# A minibinder against a response regulator

The starting design was an 84-residue helical minibinder that lay with its second helix against the target, a response regulator. All structures and binding effects described here were computed rather than measured.

Target sequence: MQRVLIVEDNIRVQQIFKHIAAQYLDVLVDFASSLTQCKQLLSQTSYSLALVDLPLSGQTDMDVARYILSQGIPTLLMTTQLEESTRLKMLELGIIDYIIKDNRDSYLYAIKFVAQLLRNQGRKALIVDNSLLSSSLVKQMLEKQLFDVITADNSAQALHILNHNRAIKLVITNHNLTDMNGFELIRAIRNVKSREQLAIIGLADVYSYGVATQFIKSGANDFLTKPFTHEEFHFRVVKTMESLWLGEAIRADLSLDATE

Starting design: SSYSEYVGFNPRDDPELIFLMAFFFLLSFNDPFNDDDLDDFFDDLPEITELLTFDEFSAILEKYPEIFDDDTKRRLRRQFRKHA

In silico complex, binder last:
């Protein structure tokens, strides 16, 4: 049974987290209100993921996150508006991502993000890119989202991998491939996998006329234009994968109803 | 190619959830909160008084005694009526 740690020092806020988590998370959730309590819980229990709601009263803003990360637990942060230097320090800790608490929807997004990260475990993502530097960067970001990552240098290798790996739920592809353009690859994938069965995100190096339209017309779920930030990448993947998961849940329900 | 129709959750279809998320946001910046904070809270969240009756709102407050103590419930009920 997977278990999530939520760090929050306000007891009333903990109860709101508990209510929202019960609607969106199918896992056990524990709460800690301090570093001392985090240390006690972590000595007794293993966690798949942690969510830390900053600030924490009477403690430095990074010490709790740093401790949890030192225990090998993937960690997501919630925080107030940040200046760039603080943003960089947070990312250097090795967190998955952070969420700025700038409106009421931020808390629902945080819980949905946790839910998607847990769903990504045991799933595979395929990167199709002929650039080692580009594919290495995307690989690191996808591994932060708890995917197992496979890379392909060209479309022929990508199609072979897809045919032999049913756990692949996400493909990230460039349009400039050596043997086939990425739009042709997407169309080939869509001959056997719908947008609701396999998510595809296209990567464009620069805005050129029609590239975004070609990704979507070829059957991609979405696209990202380089350069993109850490936050843009993670948001786009979370949103895309949630849409995929919801589509899967709807089809499963309809299939059960039809058999009755 | 055609797509199966996508059905997702819309938080605006769940006024209890919208209220709890907004109150979560209030507590993150204003705990303890004063009456001006509550006045701003309801001014910024007209959906609550538009989508809920007083009895429905009051029932939500009773559902979560760990969040809403007696003083908080009394103050929230008063502000709801003021903005209704």
């Amino acid at each position: 049974m997977q278990r999530v740690l939520i760090v929050e020092d306000n007891i009333r806020v903990q109860q709101i987290f508990k209510h929202i988590a019960a609607q969106y998370l199918d896992v056990l959730v524990d709460f800690a209100s301090s570093l001392t309590q985090c240390k006690q819980l972590l000595s007794q229990t293993s966690y798949s993921l942690a969510l830390v709601d900053l600030p924490l009263s009477g403690q430095t803003d990074m010490d709790v996150a740093r401790y949890i990360l030192s225990q090998g637990i993937p960690t997501l942060l919630m925080t107030t508006q940040l200046e760039e230097s603080t943003r960089l320090k947070m990312l250097e800790l090795g967190i998955i991502d952070y969420i700025i608490k700038d409106n009421r929807d931020s808390y629902l997004y945080a819980i949905k993000f946790v839910a998607q990260l847990l769903r990504n475990q045991g799933r595979k993502a395929l990167i199709v890119d002929n650039s080692l530097l580009s594919s290495s960067l995307v690989k690191q970001m996808l591994e932060k989202q708890l995917f197992d990552v496979i890379t392909a240098d060209n479309s022929a290798q990508a199609l072979h991998i897809l045919n032999h790996n049913r756990a692949i739920k996400l493909v990230i592809t460039n349009h400039n491939l050596t043997d086939m353009n990425g739009f042709e690859l997407i169309r080939a994938i869509r001959n056997v996998k719908s947008r609701e069965q396999l998510a595809i995100i296209g990567l464009a190096d620069v805005y050129s006329y029609g590239v975004a339209t070609q990704f979507i017309k070829s059957g991609a779920n979405d696209f990202l234009t380089k350069p993109f930030t850490h936050e843009e990448f993670h948001f786009r993947v979370v949103k895309t994968m949630e849409s995929l998961w919801l589509g899967e849940a709807i089809r499963a329900d309809l299939s059960l109803d039809a058999t009755e | 190619s055609s797509y199966s129709e996508y059905v997702g959750f819309n938080p605006r279809d769940d006024p209890e959830l919208i209220f709890l998320m907004a109150f979560f946001f209030l507590l993150s910046f204003n705990d303890p909160f004063n009456d001006d904070d509550l006045d701003d809270f309801f001014d910024d969240l007209p959906e609550i008084t538009e989508l809920l009756t007083f009895d429905e709102f009051s029932a939500i407050l009773e559902k979560y005694p760990e969040i809403f103590d007696d003083d908080t419930k009394r103050r929230l009920r008063r502000q709801f009526r003021k903005h209704a």

Along binder helix 2, I18 and M21 rested on target R104 and L108, L20 met target H19, and F24 and L27 lay around target V13. Binder F25, S28 and F29 reached the target's D102–R104 loop, Y107 and T80. Binder D31, Y64, E66, I67 and T72 lined the target stretch from N10 to H19. Each mutant was built on the best design so far, called the template, and compared with it. Mutated residues always belong to the binder.

## The loops and the flanks of helix 2

Y6H+I67E changed a helix 1 tyrosine with no steady target contact and a loop isoleucine lying against target Q15 and I16. The predicted outcome was a loss of binding. The mutant could not be placed reliably, so its contacts were unknown. A charge beside the nonpolar target I16 may have been costly, but neither mutation was tested alone.

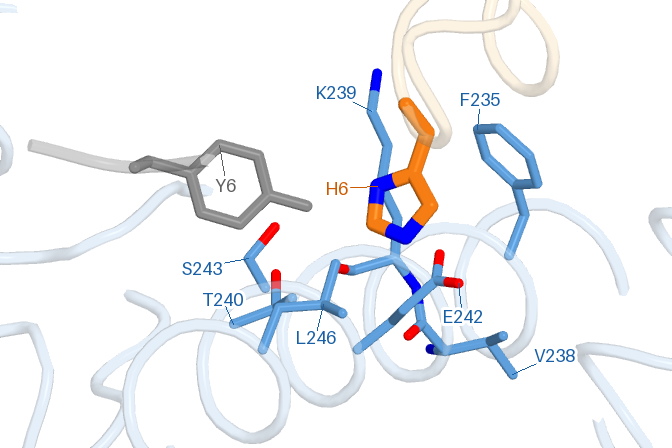
Y6H laid onto the earlier design's pose near target F235, V238, K239 and E242, with the old side chain gray, the new one orange and target residues blue. The close-ups each come from a single predicted structure, whose polar contacts are dashed; the text goes by what most predictions agree on, which may be fewer bonds.

L45N replaced a loop leucine that only grazed target R104. I'd call it a predicted winner for binding, and it became the template. The asparagine hydrogen-bonded to target R104, and binder Y6 gained contact with target V238. An amide oxygen probably suited the arginine's charged tip better than a hydrocarbon had.

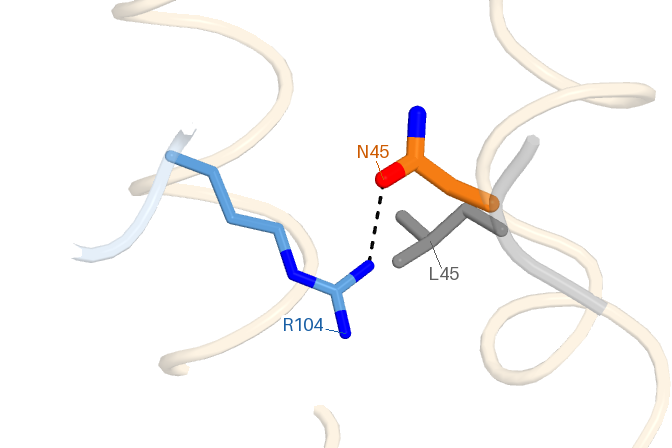
L45N beside target R104.

D31T altered a loop aspartate that hydrogen-bonded to target N10 and formed a salt bridge with target R12. The change hurt predicted binding. Threonine, uncharged, made neither interaction and merely brushed target N10. Target R12 found new partners in binder D69 and the backbone of binder I67, which apparently did not compensate.

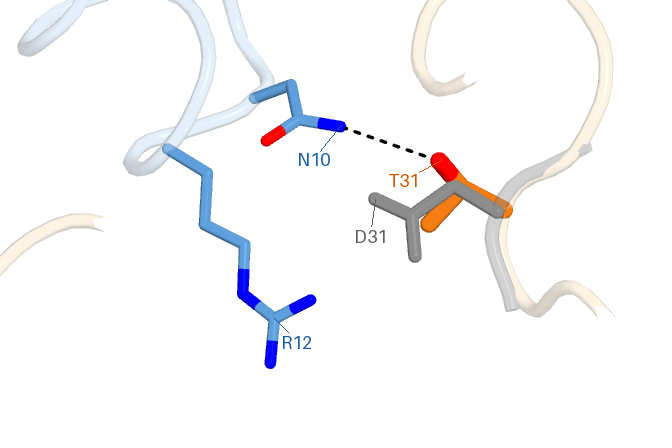
D31T with target N10 and R12.

F23Q+F29T replaced two helix 2 phenylalanines, the first in faint contact with target R12 and I16, the second resting on target T80. Predicted affinity stood below the template's. Binder Q23 skimmed target I16 and binder T29 held no steady contact, although binder F24 now reached target I20. Threonine may have been too short to reach target T80, but F23Q could have shared the cost.

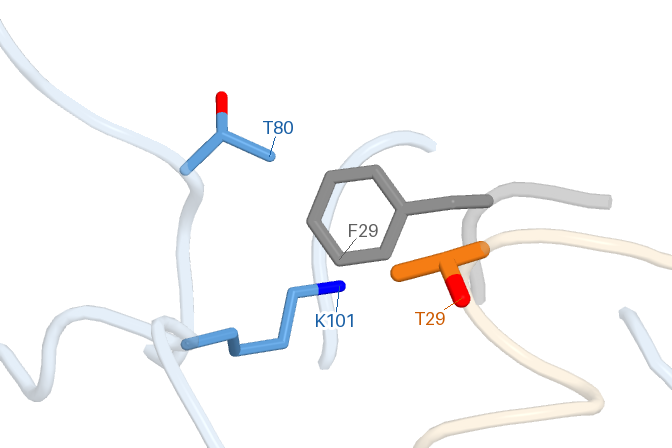
F29T with target T80 and K101.

## Helix 2 and the nearby loops

F24R+L27S changed the helix 2 phenylalanine nestled among target V13, I16, F17 and Y107, and the leucine against target R12 and V13. Introduced into the template, the pair produced a large loss in predicted binding. No dependable pose emerged. Burying a charge in this nonpolar patch was a likely cause, perhaps compounded by losing the leucine.

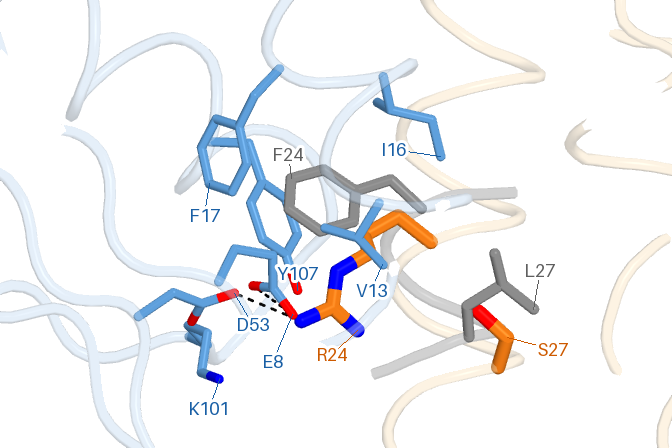
F24R+L27S with target V13, I16, F17 and Y107.

I18A+F25H+F29H altered three helix 2 residues, which had touched target R104, the target D102–R104 loop and target T80, respectively. With these mutations in, the template was far outperformed in predicted binding, and all three were carried forward. Binder A18 kept little contact with target R104. Binder H25 held the loop and hydrogen-bonded to target Y107, while binder H29 kept target T80 and bonded to the backbone of target K101. Binder S4 also settled against target D105, and binder S28 against target K101 and Y107. Histidine plausibly suited these polar loops by combining a flat ring with hydrogen bonding, though no single mutation could be credited.

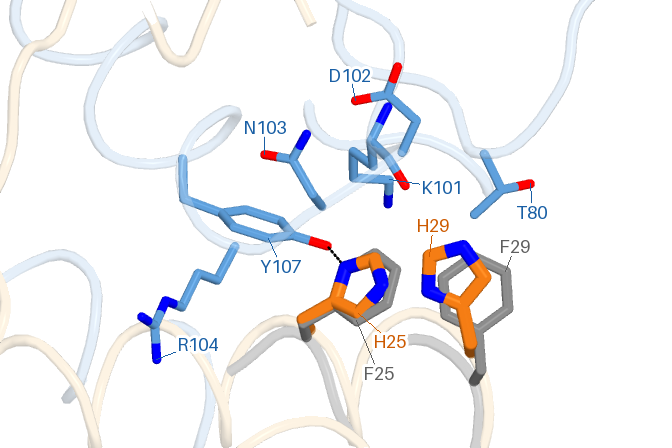
F25H+F29H with target T80, K101 to R104, and Y107.

D14Q+E66F changed two acidic loop residues, one grazing target Q23 and the other lying on target Q15. The computed outcome was weaker binding. Binder Q14 brushed target Q23 and Y24, and binder F66 still lay on target Q15, so the contacts did not explain the loss.

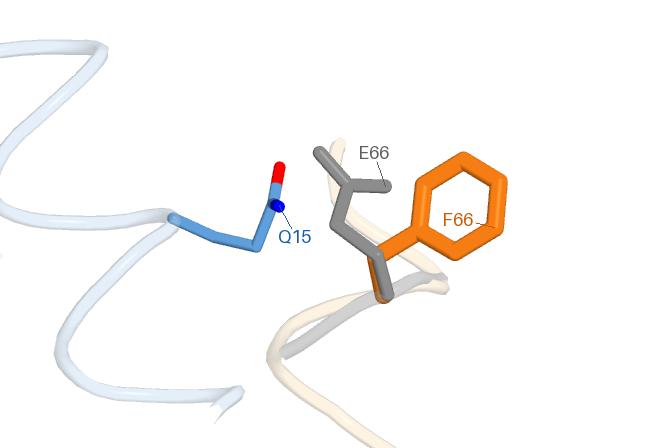
E66F beside target Q15.

L20N replaced the helix 2 leucine that leaned on target H19. I'd call it a heavy loser for predicted binding. The asparagine left that histidine and only skimmed target I16, while binder M21 gained target I20. The histidine ring seemed to need a nonpolar partner, which the amide could not supply.

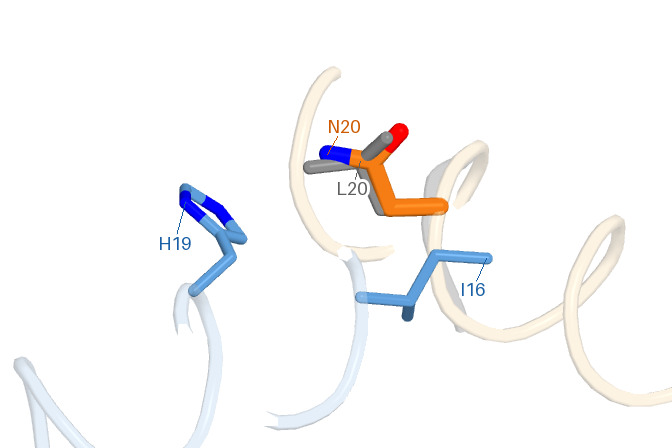
L20N with target I16 and H19.

## Helix 1 and the central contacts

S4L+Y6I+M21V spanned helices 1 and 2. The serine had hydrogen-bonded to target D105, the tyrosine had lain on target Y109, F235 and K239 and bonded to E242, and the methionine had touched target R104, D105 and L108. The change was neutral for predicted binding. Binder L4 and I6 kept those neighbours without the hydrogen bonds, I6 added target V238, and binder V21 traded target D105 for I20. Binder E5 gained a salt bridge to target K239, binder V7 a backbone bond to target K112, and binder L17 contact with target L108. Gains may have offset losses, and the template was kept.

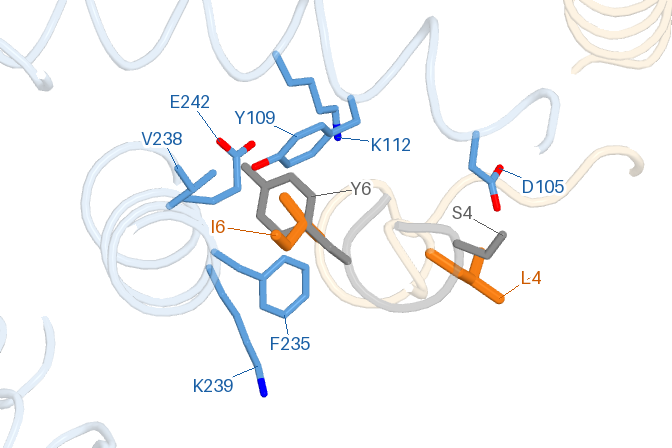
S4L+Y6I with target D105, Y109, F235, K239 and E242.

D14L+F24D+F33P changed the phenylalanine in the target's V13, I16, F17 and Y107 patch, plus loop residues that lightly touched target Q23 and R12. Modelled affinity fell far below the template's. The mutant had no trustworthy placement. As with arginine, a charge at binder position 24 was the likeliest culprit, though again it was not isolated.

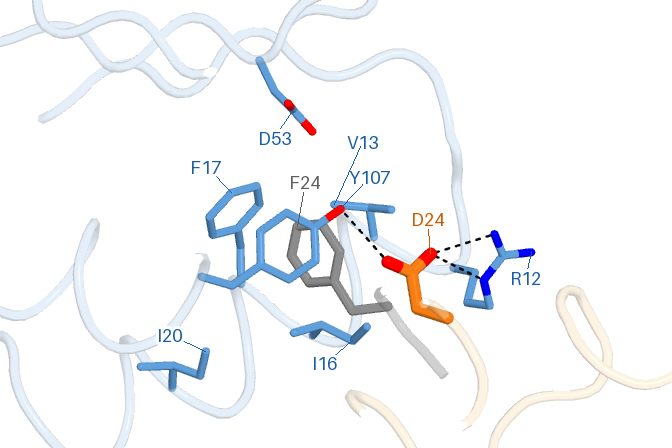
F24D with target V13, I16, F17, D53 and Y107.

S4N+E47A+I67M altered the serine bonded to target D105, a helix 4 glutamate salt-bridged to target R104, and the isoleucine on target Q15 and I16. Introduced into the template, they produced a steep drop in computed binding. Binder N4 merely grazed target N103, and binder A47 had no steady partner. The salt bridge from binder D31 to target R12 also went, as did the packing of binder S28 against target K101 and Y107. Binder M67 kept its neighbours and added a backbone bond to target R12, and binder L17 reached target I20, but the lost polar links probably mattered more.

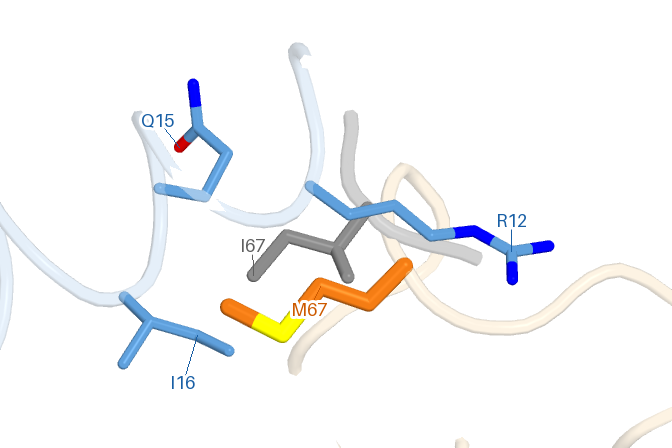
I67M with target R12, Q15 and I16.

S2Y+F24I replaced a helix 1 serine that brushed target F235 and the phenylalanine among target V13, I16, F17 and Y107. Once both went in, the template was outperformed in predicted binding, and this mutant took its place. Binder Y2 lay against target F235, and binder Y3 gained target I100. Binder I24 kept the patch except for target F17, while binder H25 lost target Y107. Added aromatic packing along helix 1 could explain the gain, but the two mutations were not separated.

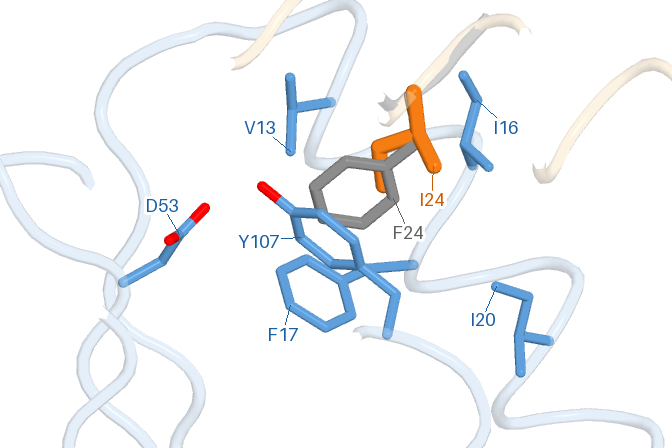
F24I with target V13, I16, F17 and Y107.

## Around target H19 and Y107

I24A shortened the side chain touching target V13, I16 and Y107. The predicted outcome was no real change in binding, so isoleucine stayed. Alanine lost target V13 but kept the other two and made a backbone hydrogen bond to target Y107. Binder M21 shifted from target D105 to I20, and binder A22 met target R104. The position appeared to need nonpolar character more than bulk.

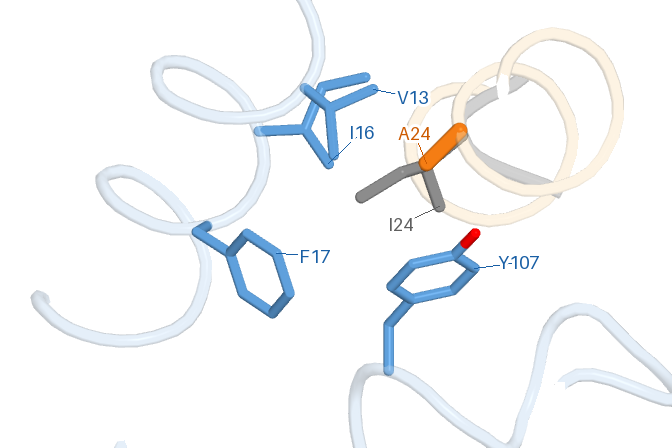
I24A with target V13, I16, F17 and Y107.

D14K+E16K+L20G reversed two charges in light contact with target Q23 and H19, and removed the leucine resting on that histidine. The change hurt modelled binding. Binder K14 skimmed target Q23 and Y24, binder K16 had no lasting contact, and binder G20 hardly reached target I16. Binder L17 gained target Y24, but binder S28 lost its bond to target Y107. As with L20N, uncovering target H19 was a plausible cost, and glycine may also have loosened the helix.

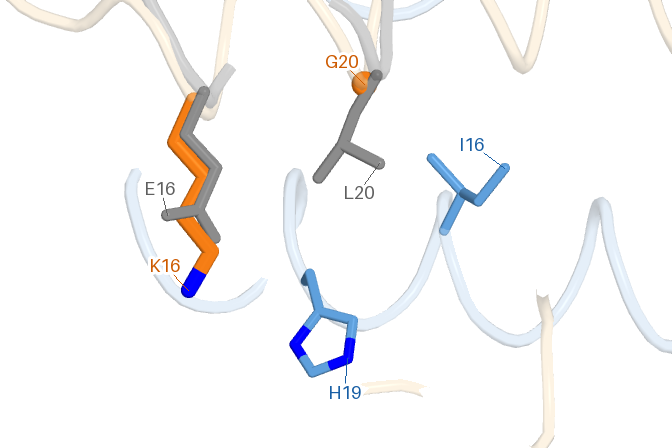
E16K+L20G with target I16 and H19.

Y6I+F9L+S28W changed the tyrosine set among target Y109, K112, F235, V238, K239 and E242, a loop phenylalanine on target L108, and the serine hydrogen-bonded to target Y107. Predicted affinity stood far below the template's. Binder I6 kept only target Y109, V238 and K239, and binder L9 nearly left target L108. Binder W28 spread over target M78, K101, S106 and Y107 without the hydrogen bond. Despite new contacts from binder V7 and L17, binder Y3 lost target I100 and binder H29 lost its packing against target K101. Since Y6I had been tolerated in other company, I suspected the bulky tryptophan or F9L.

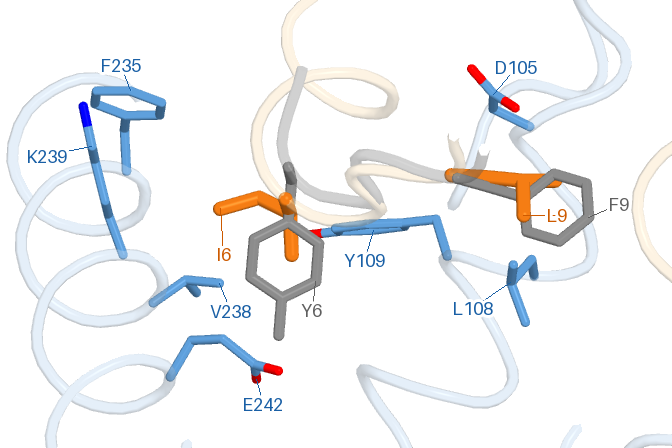
Y6I+F9L with target L108, Y109, F235, V238 and E242.

S28Y alone replaced that same helix 2 serine, which touched and bonded to target Y107. Introduced into the template, it produced a loss in predicted binding. The tyrosine hydrogen-bonded to target E8 and D53 and met target V13, K101 and Y107, and binder H25 regained target Y107. However, binder H29 no longer rested against target T80 and K101. The large ring apparently won its contacts at its neighbour's expense.

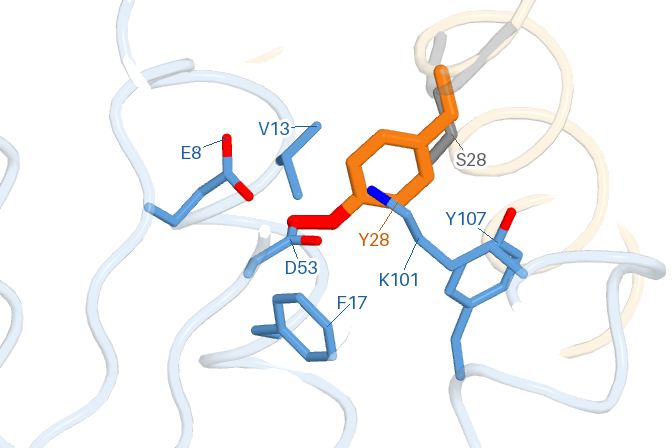
S28Y with target E8, V13, D53, K101 and Y107.

## The whole interface

The best design of the series carried S2Y+I18A+F24I+F25H+F29H+L45N. It ranked far above the start in predicted binding, with a confidently modelled interface.

Final design: SYYSEYVGFNPRDDPELAFLMAFIHLLSHNDPFNDDDLDDFFDDNPEITELLTFDEFSAILEKYPEIFDDDTKRRLRRQFRKHA

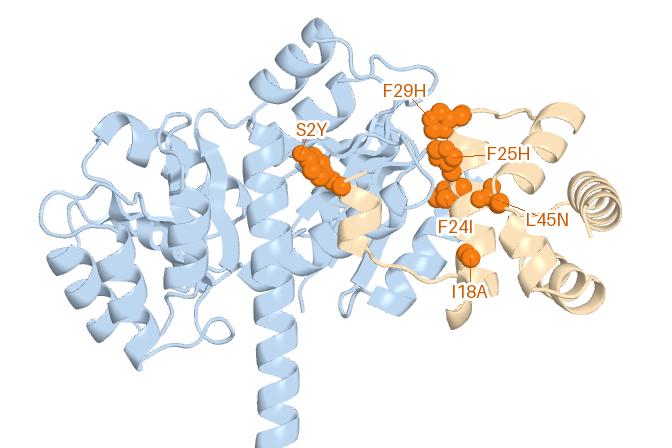
The final complex, with the target pale blue, the binder pale orange and side chains that differ from the start as orange spheres.

The predictions favored a binder helix 2 that was nonpolar toward target V13, I16 and H19, with leucine at 20 and a hydrophobic residue at 24, where even alanine sufficed. Toward target T80 and the K101–R104 loop, they favored polar side chains: histidines at binder 25 and 29, tested together with alanine at 18, and a small serine at 28.

Around that helix, they favored partners for the target's arginines, with binder D31 for target R12 and binder N45 and probably E47 for target R104. Binder tyrosines at 2, 3 and 6 covered the surface around target I100, Y109 and F235, and binder I67 covered target Q15 and I16. The predictions disfavored bulky rings at binder 28 and giving up binder L20 or D31. Judging from combined mutants, they also disfavored a charge at binder 24 and possibly at 67.